Client: The target is an SRPBCC family protein from Alphaproteobacteria: MPSVEFNDVIDSDADHAWNVLKKFGEISKWHSDIAESRIDNELPDGMVGCVRKLILGDGGIIVERLLATDDVRRSLTYRFEEAPLPLDNYTLTVAVTPLTRERGSFIRWSATFDLREPDPEGKYEKLMQGLIIGGSDSLQAYLRQSR

The starting antibody Fv, numbered sequentially along each chain, is: VH: EVQLVQSGPELKKPGASVKVSCKASGYTFTDYLMNWVRQAPGQGLEWMGWIIPISRKPTYADDFKGRFVFSLDTSVSTAYLQISSLKAEDTAVYYCERTDNYSNWGQGTLVTVSS VL: DIQVTQSPSSLSASVGDRVTITCITSTDNVSLLNWYQQKPGKVPKLLISGALILQPGVPSRFSGSGSGTDFTLTISSLQPEDVATYYCLQFYNKKSTFGQGTKVEIK

Here is the predicted structure of the unmutated complex.
Amino acid sequence: MPSVEFNDVIDSDADHAWNVLKKFGEISKWHSDIAESRIDNELPDGMVGCVRKLILGDGGIIVERLLATDDVRRSLTYRFEEAPLPLDNYTLTVAVTPLTRERGSFIRWSATFDLREPDPEGKYEKLMQGLIIGGSDSLQAYLRQSR
Amino acid sequence: EVQLVQSGPELKKPGASVKVSCKASGYTFTDYLMNWVRQAPGQGLEWMGWIIPISRKPTYADDFKGRFVFSLDTSVSTAYLQISSLKAEDTAVYYCERTDNYSNWGQGTLVTVSS
Amino acid sequence: DIQVTQSPSSLSASVGDRVTITCITSTDNVSLLNWYQQKPGKVPKLLISGALILQPGVPSRFSGSGSGTDFTLTISSLQPEDVATYYCLQFYNKKSTFGQGTKVEIK
Repeated sequence: MPSVEFNDVIDSDADHAWNVLKKFGEISKWHSDIAESRIDNELPDGMVGCVRKLILGDGGIIVERLLATDDVRRSLTYRFEEAPLPLDNYTLTVAVTPLTRERGSFIRWSATFDLREPDPEGKYEKLMQGLIIGGSDSLQAYLRQSR
Repeated sequence: EVQLVQSGPELKKPGASVKVSCKASGYTFTDYLMNWVRQAPGQGLEWMGWIIPISRKPTYADDFKGRFVFSLDTSVSTAYLQISSLKAEDTAVYYCERTDNYSNWGQGTLVTVSS
Repeated sequence: DIQVTQSPSSLSASVGDRVTITCITSTDNVSLLNWYQQKPGKVPKLLISGALILQPGVPSRFSGSGSGTDFTLTISSLQPEDVATYYCLQFYNKKSTFGQGTKVEIK
């Protein structure tokens, strides 16, 4: 089972970063790869089971279901319901933790997925890692302008 | 079957305006972004921008801010490109294009700007 | 300001040759890049999305690779019907940019 992990130190306090991340349907406001996003299944934004539809900048459509959210741990988990990728069971967790005695936060992104076909060169792990890194960098840029 | 059918060729004088239409069928028009792409004769493709039908908000490439306006009419599943104050360098084929898991291009609309 | 440099601008190869076309982007961590084929007199056709994803109906001799700033389209065995101009399209931060194109011809 392939997995991808990306960890970073971001120049924002954890609650500010979490307040942006937890708005599940608003990801297009900060994620540079996403042209449009909305909640697509009549549930309130942030309710477990809500579904967001993403239109990527290349035209791709991703549909994601929120599986878990935790305001205390500043963590959420979601999965792909639909994606233009030969992956199954893609599940991602993001969490933000305050740094001790200084401004800034630790952000952790972790994902697991199954491949439909062999990928001995790790192309899809690299693709998914690139999307995660790009999203994390986009979030940090967005947070800096709102410091 | 997804189809994008564009309006026919246009011959215009400098300073005039033109409105190119792109009628979509075979899919839910509001679910997908619509790109506009230009190709001058003998030249490469240029991304002009897009419009997202549900939000109705256009985004323009830097070189196309100003005289180029994207719009749409969701009641007839049609996107529009309007070009004002036409210049000779606007002579090109203009495409509408929808990309998702499959790319669909309109057939192109030749706009010729000539004295 | 996004810049995409596509190379070569043209190439000529024999049937059966391996052909590579490269796009280099000015922005780091680009992961959304499409490859298009435009045969003479035709509308463009999407070959590869997301740098890697071969579109339905596209022959398996076409493949995409790369991440970050360097992306490659490969034709593993050039066929006569592959005579076309190839374009990459990079998406980043609500904007897209085409490469200038690569004209592929048969010797």

Consultant: Every structure and outcome here is a model's prediction, with no binding measurements behind it.

Client: What does light N29Q, in CDR-L1, do?

Consultant: Predicted binding is essentially unchanged, so the template, our best design so far, stays. Asparagine grazes target I133 and D137, and the longer glutamine only brushes D137.

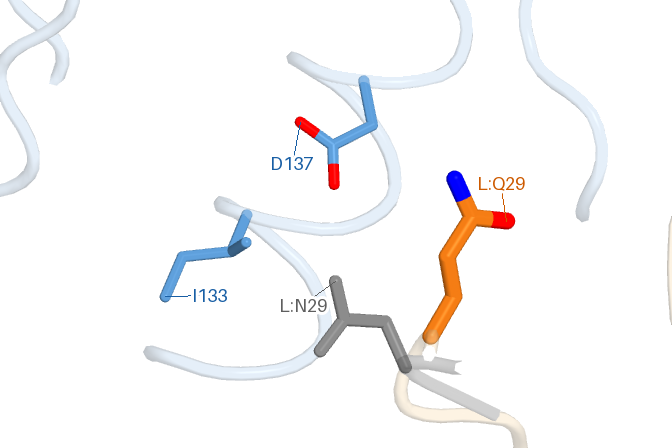
Light N29Q near target I133 and D137, with the old side chain gray, the new one orange and target residues blue. These views use one predicted model apiece and draw its polar contacts as dashes; the text counts only contacts that most of the models share.

Client: And light K94L, in CDR-L3?

Consultant: It is predicted to boost binding and becomes the template. Lysine hydrogen-bonds to the backbone of target S28 and I34. Leucine instead rests against target A35, while its backbone hydrogen-bonds to that of S32. A nonpolar side chain may suit the small alanine better than a flexible, charged one.

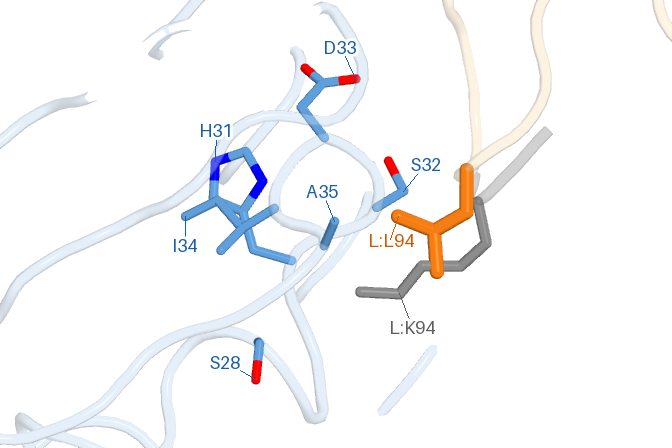
Light K94L with target S28, S32, I34 and A35.

Client: What about heavy T99A/light S31F, in CDR-H3 and CDR-L1?

Consultant: The calculation favors the pair, and both carry forward. Heavy 99 only skims target D58 and G59 either way. Light S31 contacts target L131, and phenylalanine adds G130, where the lack of a side chain leaves room for a ring against the helix. That could explain the gain, but neither mutation is tried alone.

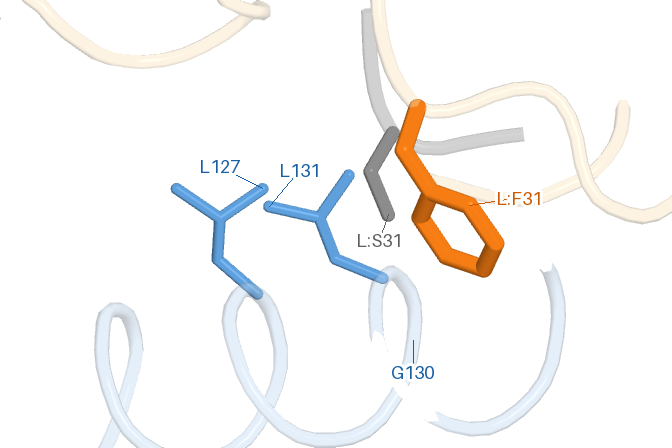
Light S31F with target L127, G130 and L131.

Client: How does heavy L33E/light I53L, in CDR-H1 and CDR-L2, fare?

Consultant: It is predicted to diminish binding sharply and is dropped. Heavy 33 trades packing on target I55 for contact with G59, including a hydrogen bond to its backbone, and heavy W50 loses target G57. Light 53 keeps target L85 and adds Y124 and L127. I suspect the cost lies in putting a charge beside nonpolar I55, though the two effects can't be separated.

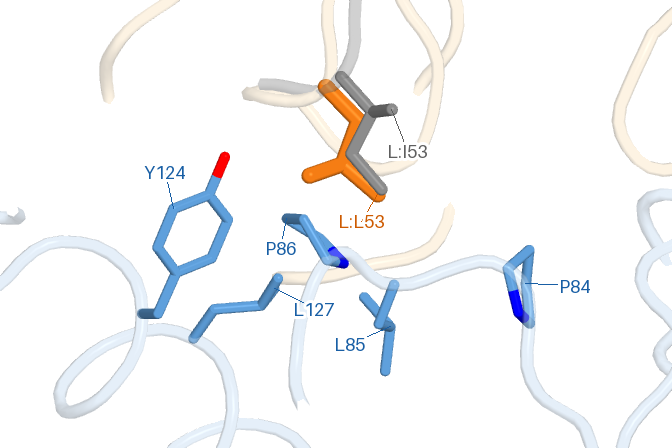
Light I53L with target L85, Y124 and L127.

Client: Does light F91Y, in CDR-L3, matter?

Consultant: The calculation is indifferent, so phenylalanine stays. Both rings lie against target D33 and G57, and the hydroxyl finds no evident partner. Light L94 also slips off target A35.

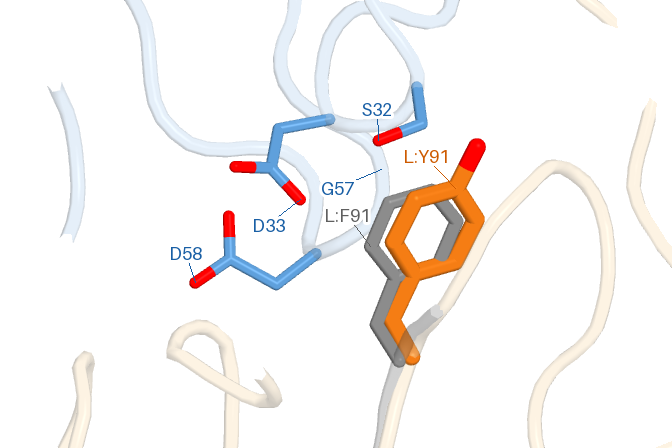
Light F91Y with target D33 and G57.

Client: And heavy I54V, in CDR-H2, with light F91M?

Consultant: Predicted binding holds level, and the template stands. Methionine covers target D33 and G57 as the ring does. Valine loosens contact with target E36 and R38, while heavy S55 gains a hydrogen bond to E36, perhaps compensating.

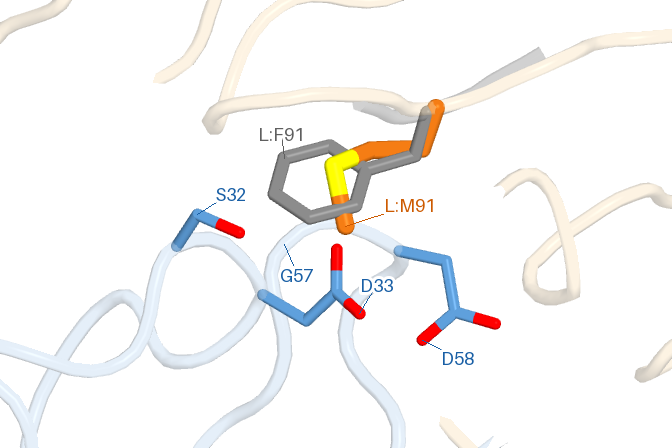
Light F91M with target D33 and G57.

Client: What happens with light V30R/L52I, in CDR-L1 and CDR-L2?

Consultant: This design is predicted to boost binding and becomes the template. Valine has no consistent contact, whereas arginine lies across target G130 and G134 and forms a salt bridge with D137. Light I52 keeps target K123 and L127 and adds Y124, while light F31 shifts from G130 toward K126. Fuller coverage of the helix probably helps, though neither mutation can take sole credit.

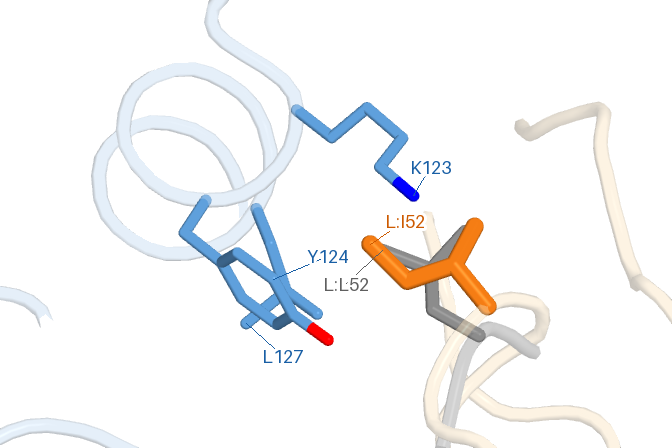
Light L52I with target K123, Y124 and L127.

Client: How about light R30H/F31L?

Consultant: The calculation disfavors it, so the template stays. Histidine packs against target G130, I133 and G134 but, being shorter and mostly neutral, makes no salt bridge with D137. Leucine holds target L127 and lets go of K126. Either loss could contribute.

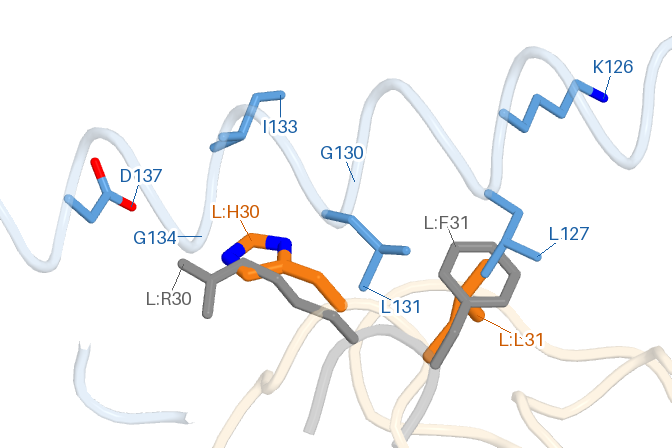
Light R30H/F31L with target K126, L127, G130, I133, G134 and D137.

Client: What does heavy I54V do alone?

Consultant: It makes no real difference to predicted binding and isn't kept. Contact moves from target R38 to E36, suggesting that either neighbor on this strand will serve.

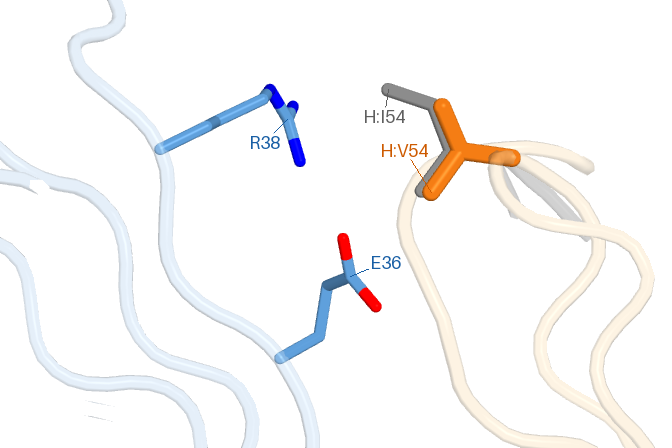
Heavy I54V with target E36 and R38.

Client: And light F31W/G50N, the latter in CDR-L2?

Consultant: Neither favored nor disfavored, so the template remains. Tryptophan spans target K126 and L127 just as phenylalanine does. Light G50 grazes target L127, and asparagine adds only glancing contact with D58 and L85.

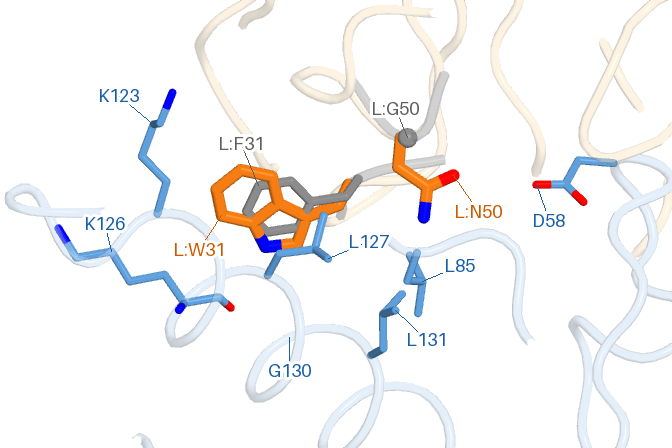
Light F31W/G50N with target D58, L85, K126 and L127.

Client: What comes of heavy I54L/light F31N?

Consultant: The mutations are predicted to diminish binding and are discarded. Heavy 54 still meets target R38, but the small, polar light N31 keeps L127 without K126. Both disfavored designs that alter light F31 lose K126, which suggests an aromatic ring is useful there, although each carries another mutation.

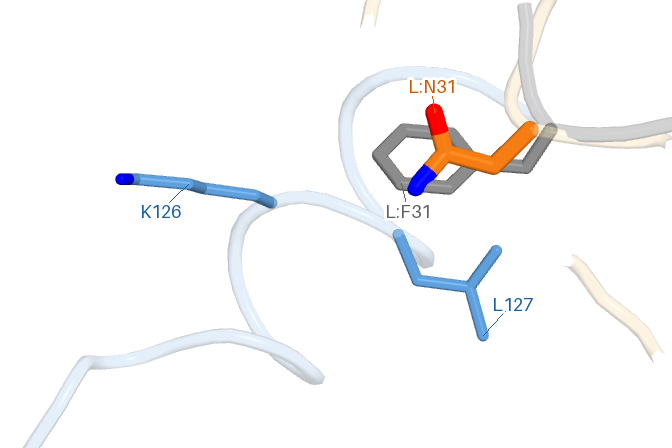
Light F31N with target K126 and L127.

Client: What about heavy D100S, in CDR-H3, with light I52S?

Consultant: It is strongly disfavored by the calculation, and the template is retained. Heavy 100 only skirts the target around G59 either way. Light I52 nestles against target K123, Y124 and L127, whereas serine scarcely reaches K123, and light I53 loses target P86. Uncovering that largely nonpolar patch is the likelier cause, though removing the aspartate may also matter.

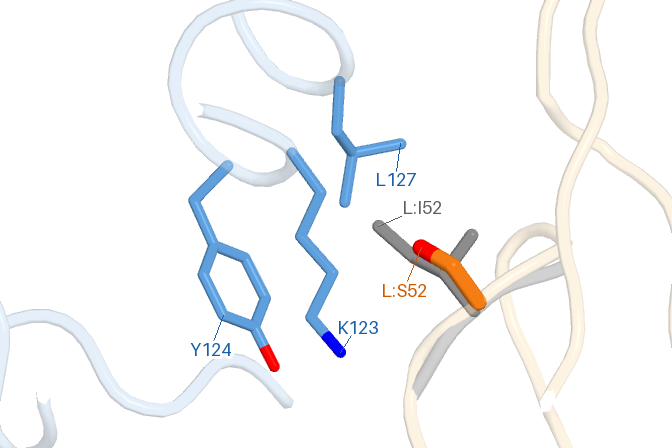
Light I52S with target K123, Y124 and L127.

Client: And heavy I52L/I54V, both in CDR-H2?

Consultant: Predicted binding stays about the same, as does the template. Leucine retains target A35 and E36 but drops I55, and valine leaves R38 and just brushes E36. These strands seem tolerant of modest changes in aliphatic shape.

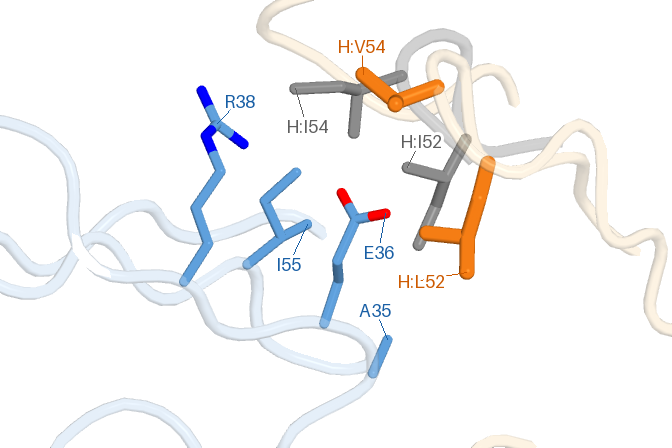
Heavy I52L/I54V with target A35, E36, R38 and I55.

Client: How does light I53V/F91V compare?

Consultant: The calculation rates it about even, so neither mutation stays. Light V53 keeps target Y124 but gives up P86 and L127, while light V91 keeps D58 and adds G57. Light G64's backbone gains a hydrogen bond to target K123. Light R30 loses its salt bridge with target D137, so that bridge may not be essential.

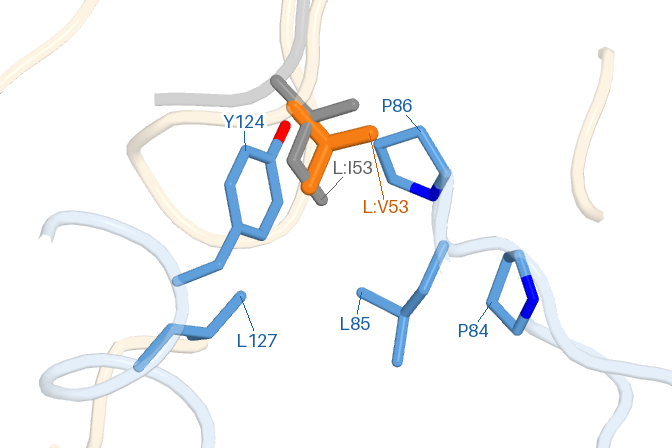
Light I53V with target P86, Y124 and L127.

Client: What about heavy I52L/Y102T?

Consultant: There is no appreciable predicted effect, and the template holds. Leucine now keeps target A35 and I55 but loses E36, and heavy I54 leaves target R38. Heavy 102, in CDR-H3, has no lasting target contact with either side chain.

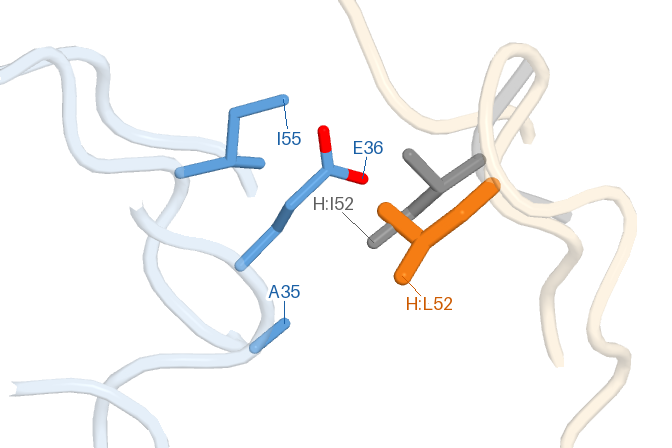
Heavy I52L with target A35, E36 and I55.

Client: Does heavy D31E, in CDR-H1, change anything?

Consultant: It is neutral in the calculation, so aspartate stays. Both acids form a salt bridge with target K53 and hydrogen-bond to it through their backbone, although glutamate loses the close packing. The charge may count for more than the length.

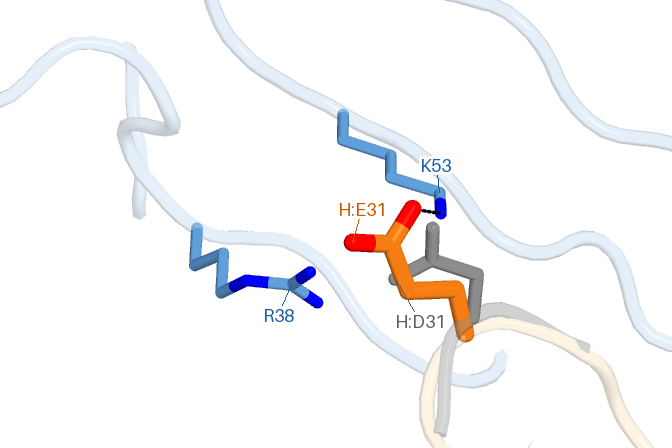
Heavy D31E with target R38 and K53.

Client: And heavy P53V/I54V?

Consultant: Predicted binding is comparable, leaving the template in place. Heavy 53, in CDR-H2, makes no stable contact as proline or valine. Heavy V54 swaps target R38 for E36, and heavy W50 regains target G57.

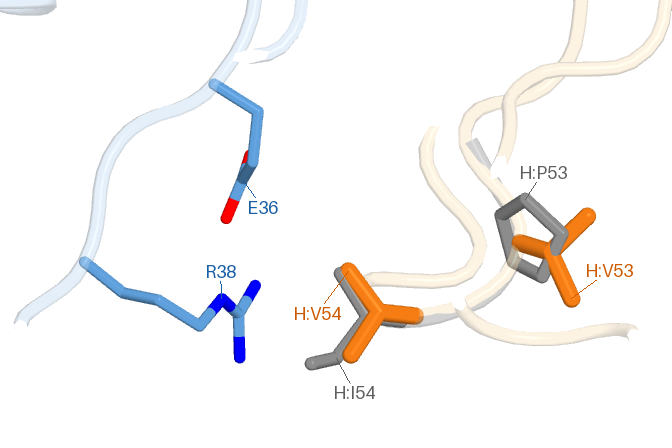
Heavy P53V/I54V with target E36 and R38.

Client: Which design is best overall?

Consultant: The one with heavy T99A and light V30R/S31F/L52I/K94L. The calculation favors it strongly over the start, and its interface is confidently predicted.

Its sequence is: VH: EVQLVQSGPELKKPGASVKVSCKASGYTFTDYLMNWVRQAPGQGLEWMGWIIPISRKPTYADDFKGRFVFSLDTSVSTAYLQISSLKAEDTAVYYCERADNYSNWGQGTLVTVSS VL: DIQVTQSPSSLSASVGDRVTITCITSTDNRFLLNWYQQKPGKVPKLLISGAIILQPGVPSRFSGSGSGTDFTLTISSLQPEDVATYYCLQFYNLKSTFGQGTKVEIK

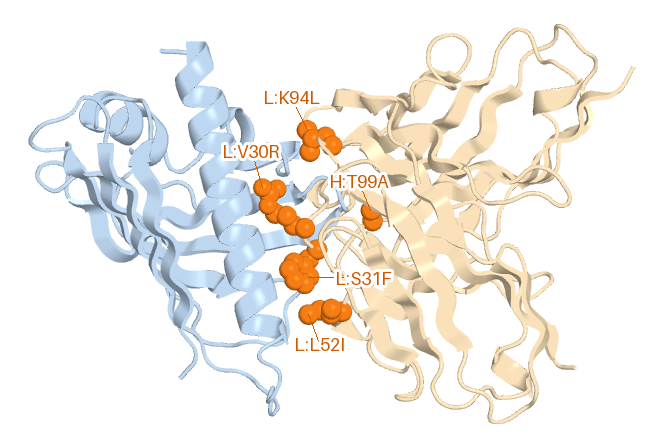
The final complex, with the target pale blue, the binder pale orange and side chains that differ from the start as orange spheres.

Client: What does this target want from a binder?

Consultant: The predictions favor covering the target helix from K123 to D137: a branched nonpolar residue at light 52 against Y124 and L127, an aromatic at light 31 over K126 and L127, and arginine at light 30 along G130 and G134. These preferences are inferred from paired mutations. The cleanest evidence is for leucine over lysine at light 94, beside target S32 to A35.

On the target's strands, the favored design keeps an acid at heavy 31 facing K53, a nonpolar residue at heavy 33 on I55, and aliphatic residues at heavy 52 and 54. Light 91 accepts several largely nonpolar side chains. The calculation argues most against the designs with a charge at heavy 33 or a small polar residue at light 52, and also against those that lose the ring at light 31.